# A minibinder against ribonucleoside-diphosphate reductase

The target is ribonucleoside-diphosphate reductase from Hyphomicrobiales, possibly a single domain of it: MSRERLPNCRPCETIDVVHGGIVYTAGIGRYDDGRIAEVFLNAAKSGTAVQAIAHDSAVLISFALQYGAPVEAMRAALARDADGAATGPVGALLDLLAEGDR

The starting design is an 82-residue minibinder: SLRSIARAVRRALRKYGPDKNPKVEAYIDDGNLRANITFTDGSRSRAFIMPPGNGDPDFADLLFKKGDESWVIRIPIREFYQ

Predicted structure:
Amino acid sequence: MSRERLPNCRPCETIDVVHGGIVYTAGIGRYDDGRIAEVFLNAAKSGTAVQAIAHDSAVLISFALQYGAPVEAMRAALARDADGAATGPVGALLDLLAEGDR
Amino acid sequence: SLRSIARAVRRALRKYGPDKNPKVEAYIDDGNLRANITFTDGSRSRAFIMPPGNGDPDFADLLFKKGDESWVIRIPIREFYQ
């Protein structure tokens, strides 16, 4: 299976993801057929290990999407707290994507 | 340099973007590389310049807004050093 890439210039949807009292700006890119193809994740304030991990996680999710990984499979693999909520901003993002028809 | 980065962003916006004569200022905000873009209609965007990571280490990604739409443009990293 080969990676399905995106063009150099492409539209992007932005949404706010709030987790742990932090607002992240998430970027969502789609292929022409509407499938989610890439994500970006950035905090308003940076310089923390949390932001570095969020950035790297978004890159790896984009990589997986472009190799054909389903959003739901990735979402199901992520950790939950005792109340069933996502433990981090990546899980929160994927929850929103799964609810919003991807 | 920040000036070289601003020039690279401007070049990418001229090539692919909605405006052929934007003004661009690059800056570092709390460790993040960002750009202020002023479009010819007077609107502004505070863009993110994300390090190479959407699967091609020779590029960076510029995430910016124009009106209600957001866009991503790939920028060759070599241009940051020119």

The site spans an N-terminal loop of the target (R3, R5, N8), a sheet (C9 to T14, E38 to N42) and an adjacent helical surface (Q51, H55, V59, S62). The binder's fifth strand pairs with the target, its S70, V72 and R74 forming backbone hydrogen bonds to the target's C12, R10 and N8, respectively.

All structures and changes in binding described here are computed, and none is measured. Each design is made from the incumbent, the best design so far, and compared with it.

## 1. G31A

Binder G31, in a loop, grazes the target's S46. Replacing it with alanine is predicted to be neutral. A31 makes no lasting contact, so the added methyl group apparently finds nothing to engage. The starting design remains the incumbent.

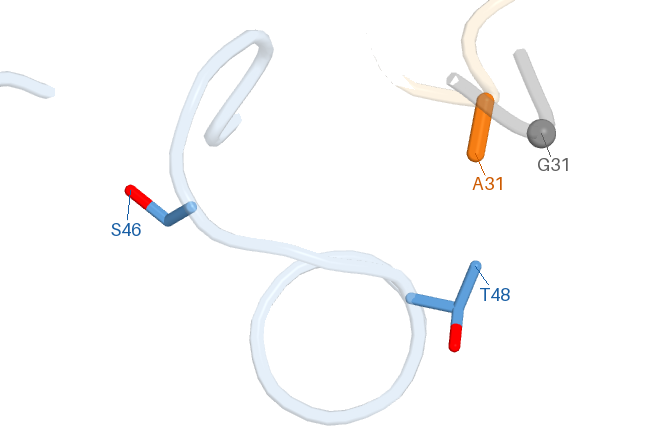
G31A beside the target's S46 and T48, with the old side chain in gray, the new one in orange and target residues in blue. Each close-up shows one of several predicted models, with close polar atoms joined by dashes; the text follows the consensus of the predictions, so the two can differ.

## 2. N21D

The binder's loop residue N21 has no steady contact with the target. With aspartate in its place, predicted affinity is about the same. D21 also stays clear of the target, probably leaving the new charge without a partner, and the replacement is not kept.

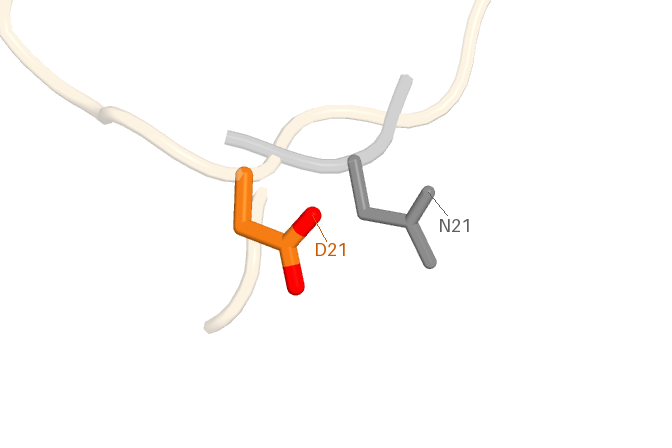
N21D, with no target residue near enough to be drawn.

## 3. P18L

Binder P18, another loop residue with no persistent target contact, becomes leucine. The modelled interaction gets stronger, and this design becomes the incumbent.

L18 only brushes the target's C9. Elsewhere, binder D30 gains a hydrogen bond to the backbone of target G47, while binder N32 and F48 settle against target Q51 and T25. Removing proline's backbone constraint may let the binder seat differently, since leucine's own contact explains little.

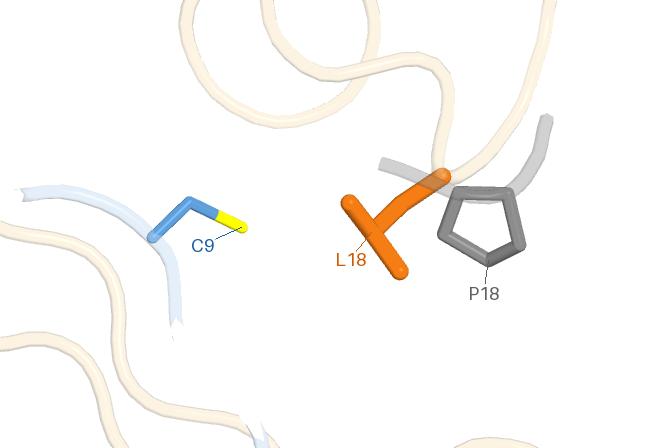
P18L and the target's C9.

## 4. N54F, D56Y and S70Y

Three binder residues become aromatic. In a loop, N54 lightly touches the target's R3 and V59, and D56 forms a salt bridge with R5. On the fifth strand, S70 pairs with and rests against target C12 and hydrogen-bonds to T14. Together the replacements are predicted to diminish binding, and none is kept.

F54 lies against target V59, Y56 against R3, and Y70 against C12 and T14, with strand pairing intact. The salt bridge to R5 and the hydrogen bond to T14 are gone, as are the contacts that binder D30, N32 and F48 gained in design 3. The new packing may not repay these losses, but no single replacement can be blamed.

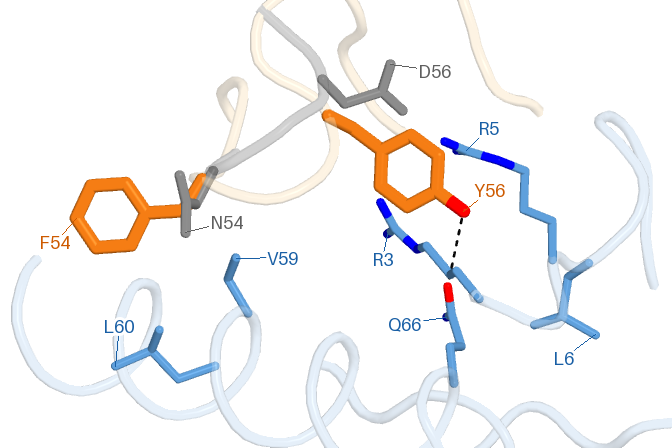
N54F and D56Y among target residues including R3, R5 and V59.

## 5. Y16F

Y16, on the binder's first helix, rests against the target's N8 and C9. Phenylalanine removes only its hydroxyl group. Predicted affinity decreases, so tyrosine stays.

F16 retains the same packing, but binder D56 loses its salt bridge to target R5. The hydroxyl, which bonds to target N8 in the starting model, may help position the target's N-terminal loop, although the local contacts do not establish this.

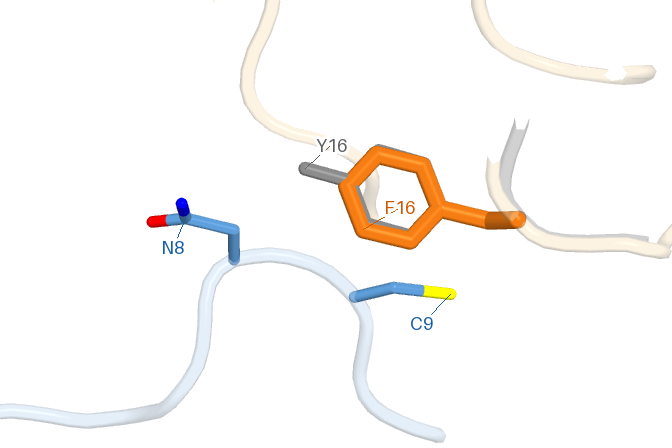
Y16F beside the target's N8 and C9.

## 6. V72K

V72, on the binder's fifth strand, pairs with the backbone of target R10 and nestles among R10, C12 and F40. Lysine here is predicted to be strongly deleterious, and the incumbent stands.

The complex cannot be modelled with confidence, so the contacts of K72 are unknown. A long, positively charged side chain is plausibly a poor match for a close-packed spot bordered by a phenyl ring and an arginine.

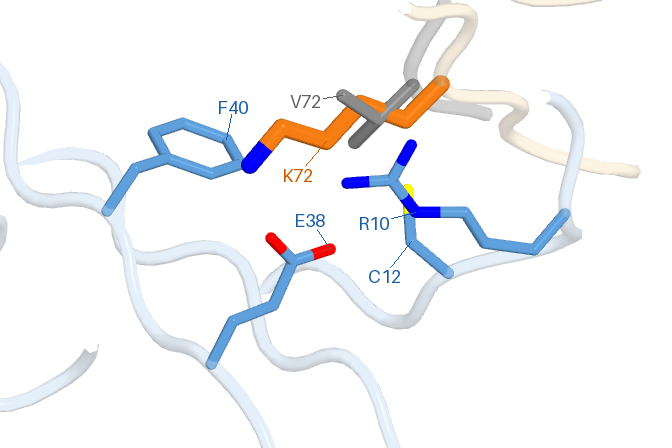
V72K with the target's R10, C12, E38 and F40.

## 7. V72Y

The same binder valine, lodged against target R10, C12 and F40, now becomes tyrosine. The modelled interaction gets weaker, and valine is retained.

Y72 preserves the backbone pairing and touches the same neighbors. Binder R74 gains a salt bridge to target E38 and a hydrogen bond to the backbone of P7, but binder Y16, D30 and N32 lose contacts with target N8, G47 and Q51. The ring seems to be accommodated only by shifting the rest of the interface.

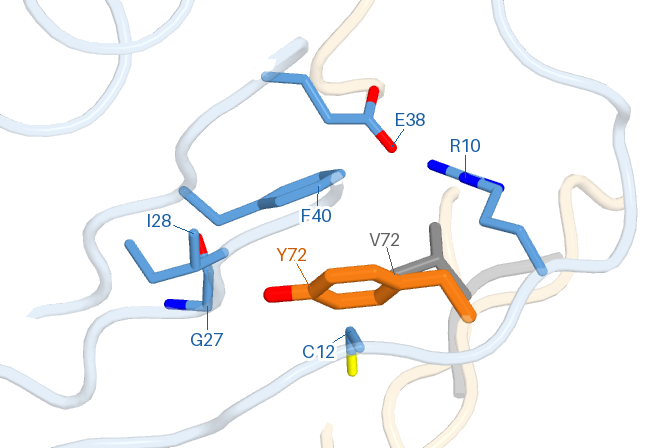
V72Y among target residues including R10, C12, E38 and F40.

## 8. M50Y

M50, on the binder's third strand, lies across the target's F40 and N42. Replacing it with tyrosine is predicted to boost binding, making this design the incumbent.

Y50 keeps both contacts, reaches target H55 and hydrogen-bonds to N42. Binder N32 also bonds to target N42, binder D30 switches from the target backbone at G47 to K45, and binder S70 loses its bond to target T14. Tyrosine probably suits this mixed surface because it offers a ring for F40 and a polar group for N42.

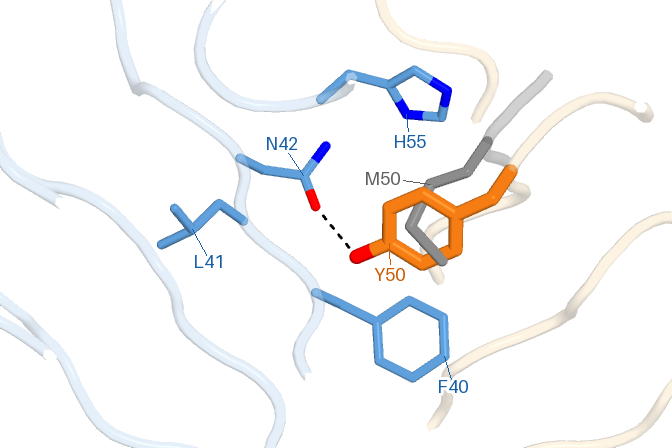
M50Y with the target's F40, L41, N42 and H55.

## 9. P51M, N54Q and S70F

In a binder loop, P51 skims the target's H55, and N54 makes glancing contact with R3, F40 and V59. Binder S70 pairs with and leans on target C12. They become methionine, glutamine and phenylalanine, respectively. Predicted affinity increases, and all three pass into the new incumbent.

M51 still only skims H55. Q54 rests on target F40 and hydrogen-bonds to E38, S62 and the backbone of V39, while its own backbone bonds to R3. F70 maintains strand pairing and covers target C12 and T14. Binder D30 and N32 lose their bonds to target K45 and N42, and binder F48 leaves T25. Glutamine's longer reach and the added ring are both plausible contributors, but their effects cannot be separated from each other or from P51M.

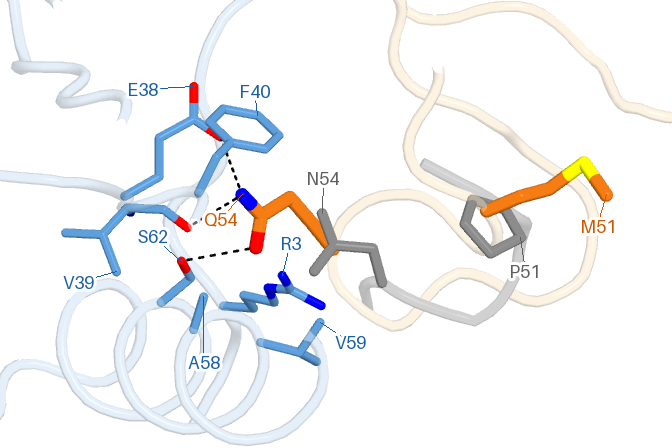
N54Q and P51M with target residues including R3, E38, V39, F40 and S62.

## 10. N32M

N32, on the binder's second strand, touches and hydrogen-bonds to the target's Q51. Methionine leaves the modelled interaction essentially unchanged. M32 lies against target N42 instead, suggesting an even trade of a polar contact for packing. The incumbent keeps asparagine.

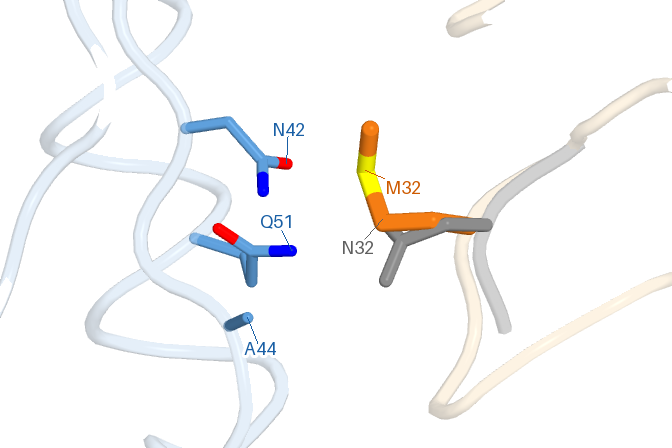
N32M near the target's N42, A44 and Q51.

## 11. Q54D

Binder Q54 rests on target F40 and hydrogen-bonds to R3, E38, V39 and S62. Its replacement by aspartate is predicted to be neutral, and glutamine stays.

D54 keeps only the backbone bond to R3, but adds a salt bridge to that arginine. Both D54 and binder D61 now lie near the like-charged target E38, while binder R74 gains hydrogen bonds to target L6 and N8. These gains and losses may cancel. Glutamine's particular network does not appear indispensable.

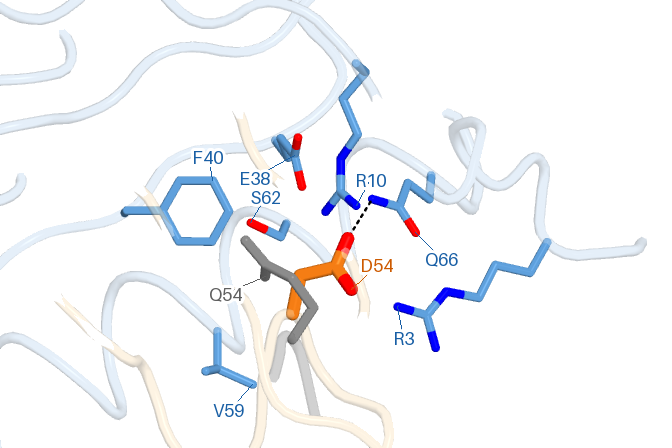
Q54D among target residues including R3, E38, F40 and S62.

## 12. G55M

The binder's loop residue G55, barely in contact with target V59, becomes methionine. The change is predicted to be deleterious and is dropped.

M55 reaches the target's R3, F63 and Y67, while binder Q54 loses its hydrogen bond to target E38. Glycine may permit a loop shape that methionine disfavors, at a cost the extra packing does not cover.

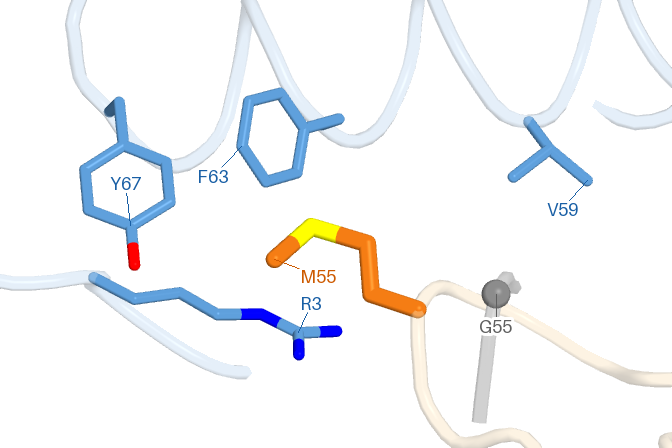
G55M with the target's R3, V59, F63 and Y67.

## 13. D30A

Binder D30, in a loop, now only grazes the target's A44. Trimming it to alanine has no appreciable effect on predicted affinity. A30 brushes target A44 and T48, so the carboxylate was probably contributing little. The incumbent is unchanged.

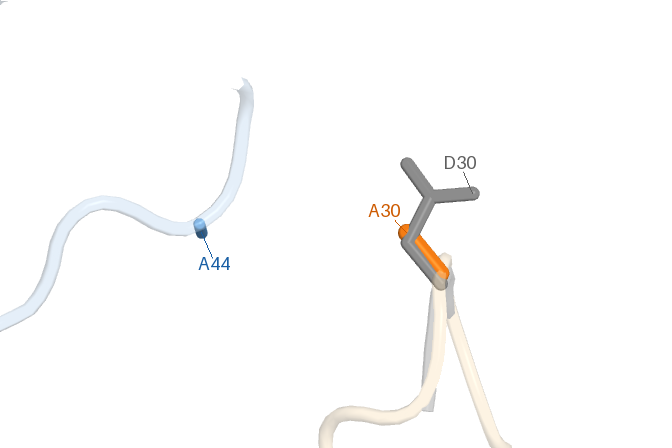
D30A beside the target's A44.

## 14. D61Y

D61, on the binder's fourth strand, forms a salt bridge with target R10 and sits against F40. With tyrosine in its place, the modelled interaction gets much weaker, so aspartate is kept.

Y61 still touches F40 but cannot form the salt bridge. Binder F48 loses contact with target N42, and binder Q54 its bond to E38. New contacts from binder Q54 and G55 to target V59 and R3 do not compensate. The likely cause is the loss of R10's charge partner, perhaps compounded by the ring's bulk.

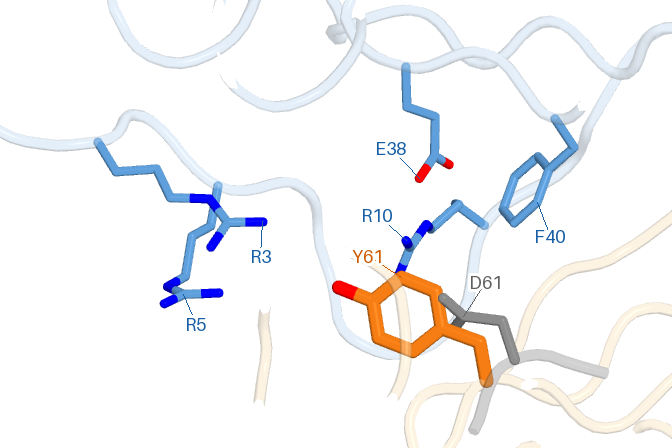
D61Y with target residues including R10, E38 and F40.

## 15. V72I

Binder V72, enclosed by target R10, C12 and F40, becomes isoleucine, which is larger by one methylene group. This is predicted to diminish binding, and the incumbent holds.

I72 has the same neighbors and backbone pairing, though binder Q54 loses its bond to target E38. The contacts alone explain little. Taken with the lysine and tyrosine designs, the result suggests a space with little room beyond valine.

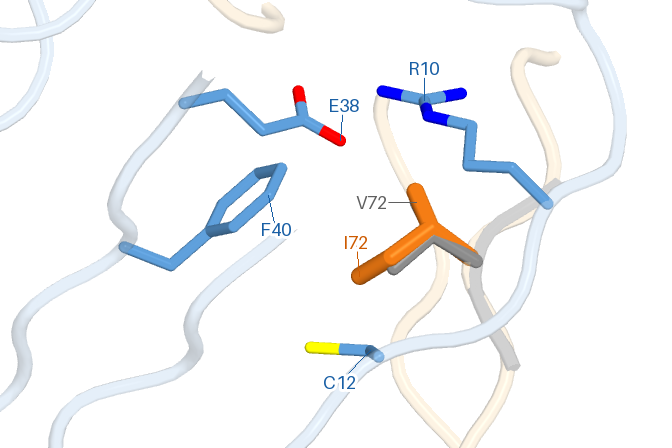
V72I with the target's R10, C12, E38 and F40.

## 16. Y50W, D61Q and I73V

Three binder strand residues change together. Y50 lies on target F40 and hydrogen-bonds to N42, D61 bridges to R10 and touches F40, and I73 rests on C9. Predicted affinity decreases, and the replacements are discarded.

W50 covers target F40, N42 and H55 but lacks the hydrogen bond. Q61 still touches F40 and holds R10 by a hydrogen bond in place of the salt bridge, while V73 remains on C9. Binder Q54 loses its bonds to target E38 and S62, although binder G55 and R74 gain bonds to the target's N-terminal loop. Neutralizing position 61 is a plausible cost, in keeping with D61Y, but is not isolated here.

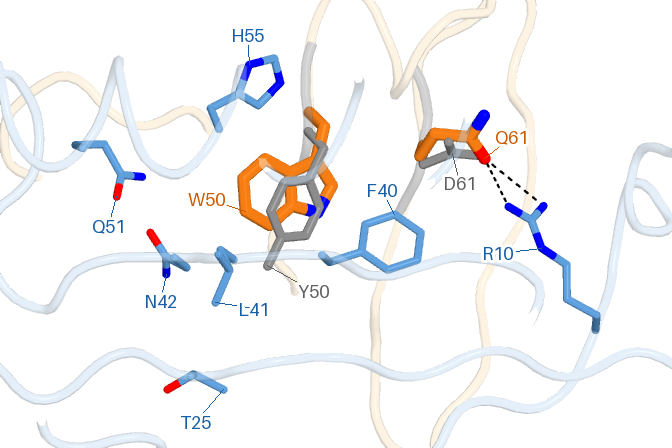
Y50W and D61Q among target residues including R10, F40, N42 and H55.

## What the target asks of a binder

Design 9 is the best overall, carrying P18L, M50Y, P51M, N54Q and S70F. Its interface is modelled with confidence, and its predicted binding is far stronger than that of the starting design.

Its sequence is: SLRSIARAVRRALRKYGLDKNPKVEAYIDDGNLRANITFTDGSRSRAFIYMPGQGDPDFADLLFKKGDEFWVIRIPIREFYQ

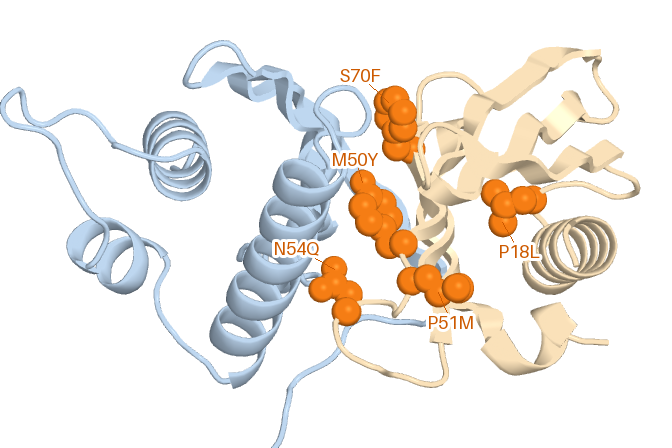
The final complex, with the target in pale blue, the binder in pale orange and the side chains that differ from the start as orange spheres.

The predictions favor a binder strand paired with the target from N8 to C12, with a compact valine at binder position 72 against target R10, C12 and F40. Beside it, they favor aspartate at 61 to pair with target R10, and tyrosine at 50 to cover target F40 and bond to N42. In the binder, tyrosine is also preferred to phenylalanine at 16, leucine to proline at 18, and glycine to methionine at 55.

Binder position 54 accepts glutamine or aspartate, both able to engage the target's polar groups. Phenylalanine at 70 and methionine at 51 belong to the best design, and binder D56 pairs with target R5, but none is tested alone. Binder positions 21, 30, 31 and 32 are indifferent to the replacements tried.

Above all, the predictions argue against added bulk or positive charge at binder position 72, and against giving up the acidic partner of the target's R10. Extra hydrophobic contact is not by itself enough to raise predicted affinity.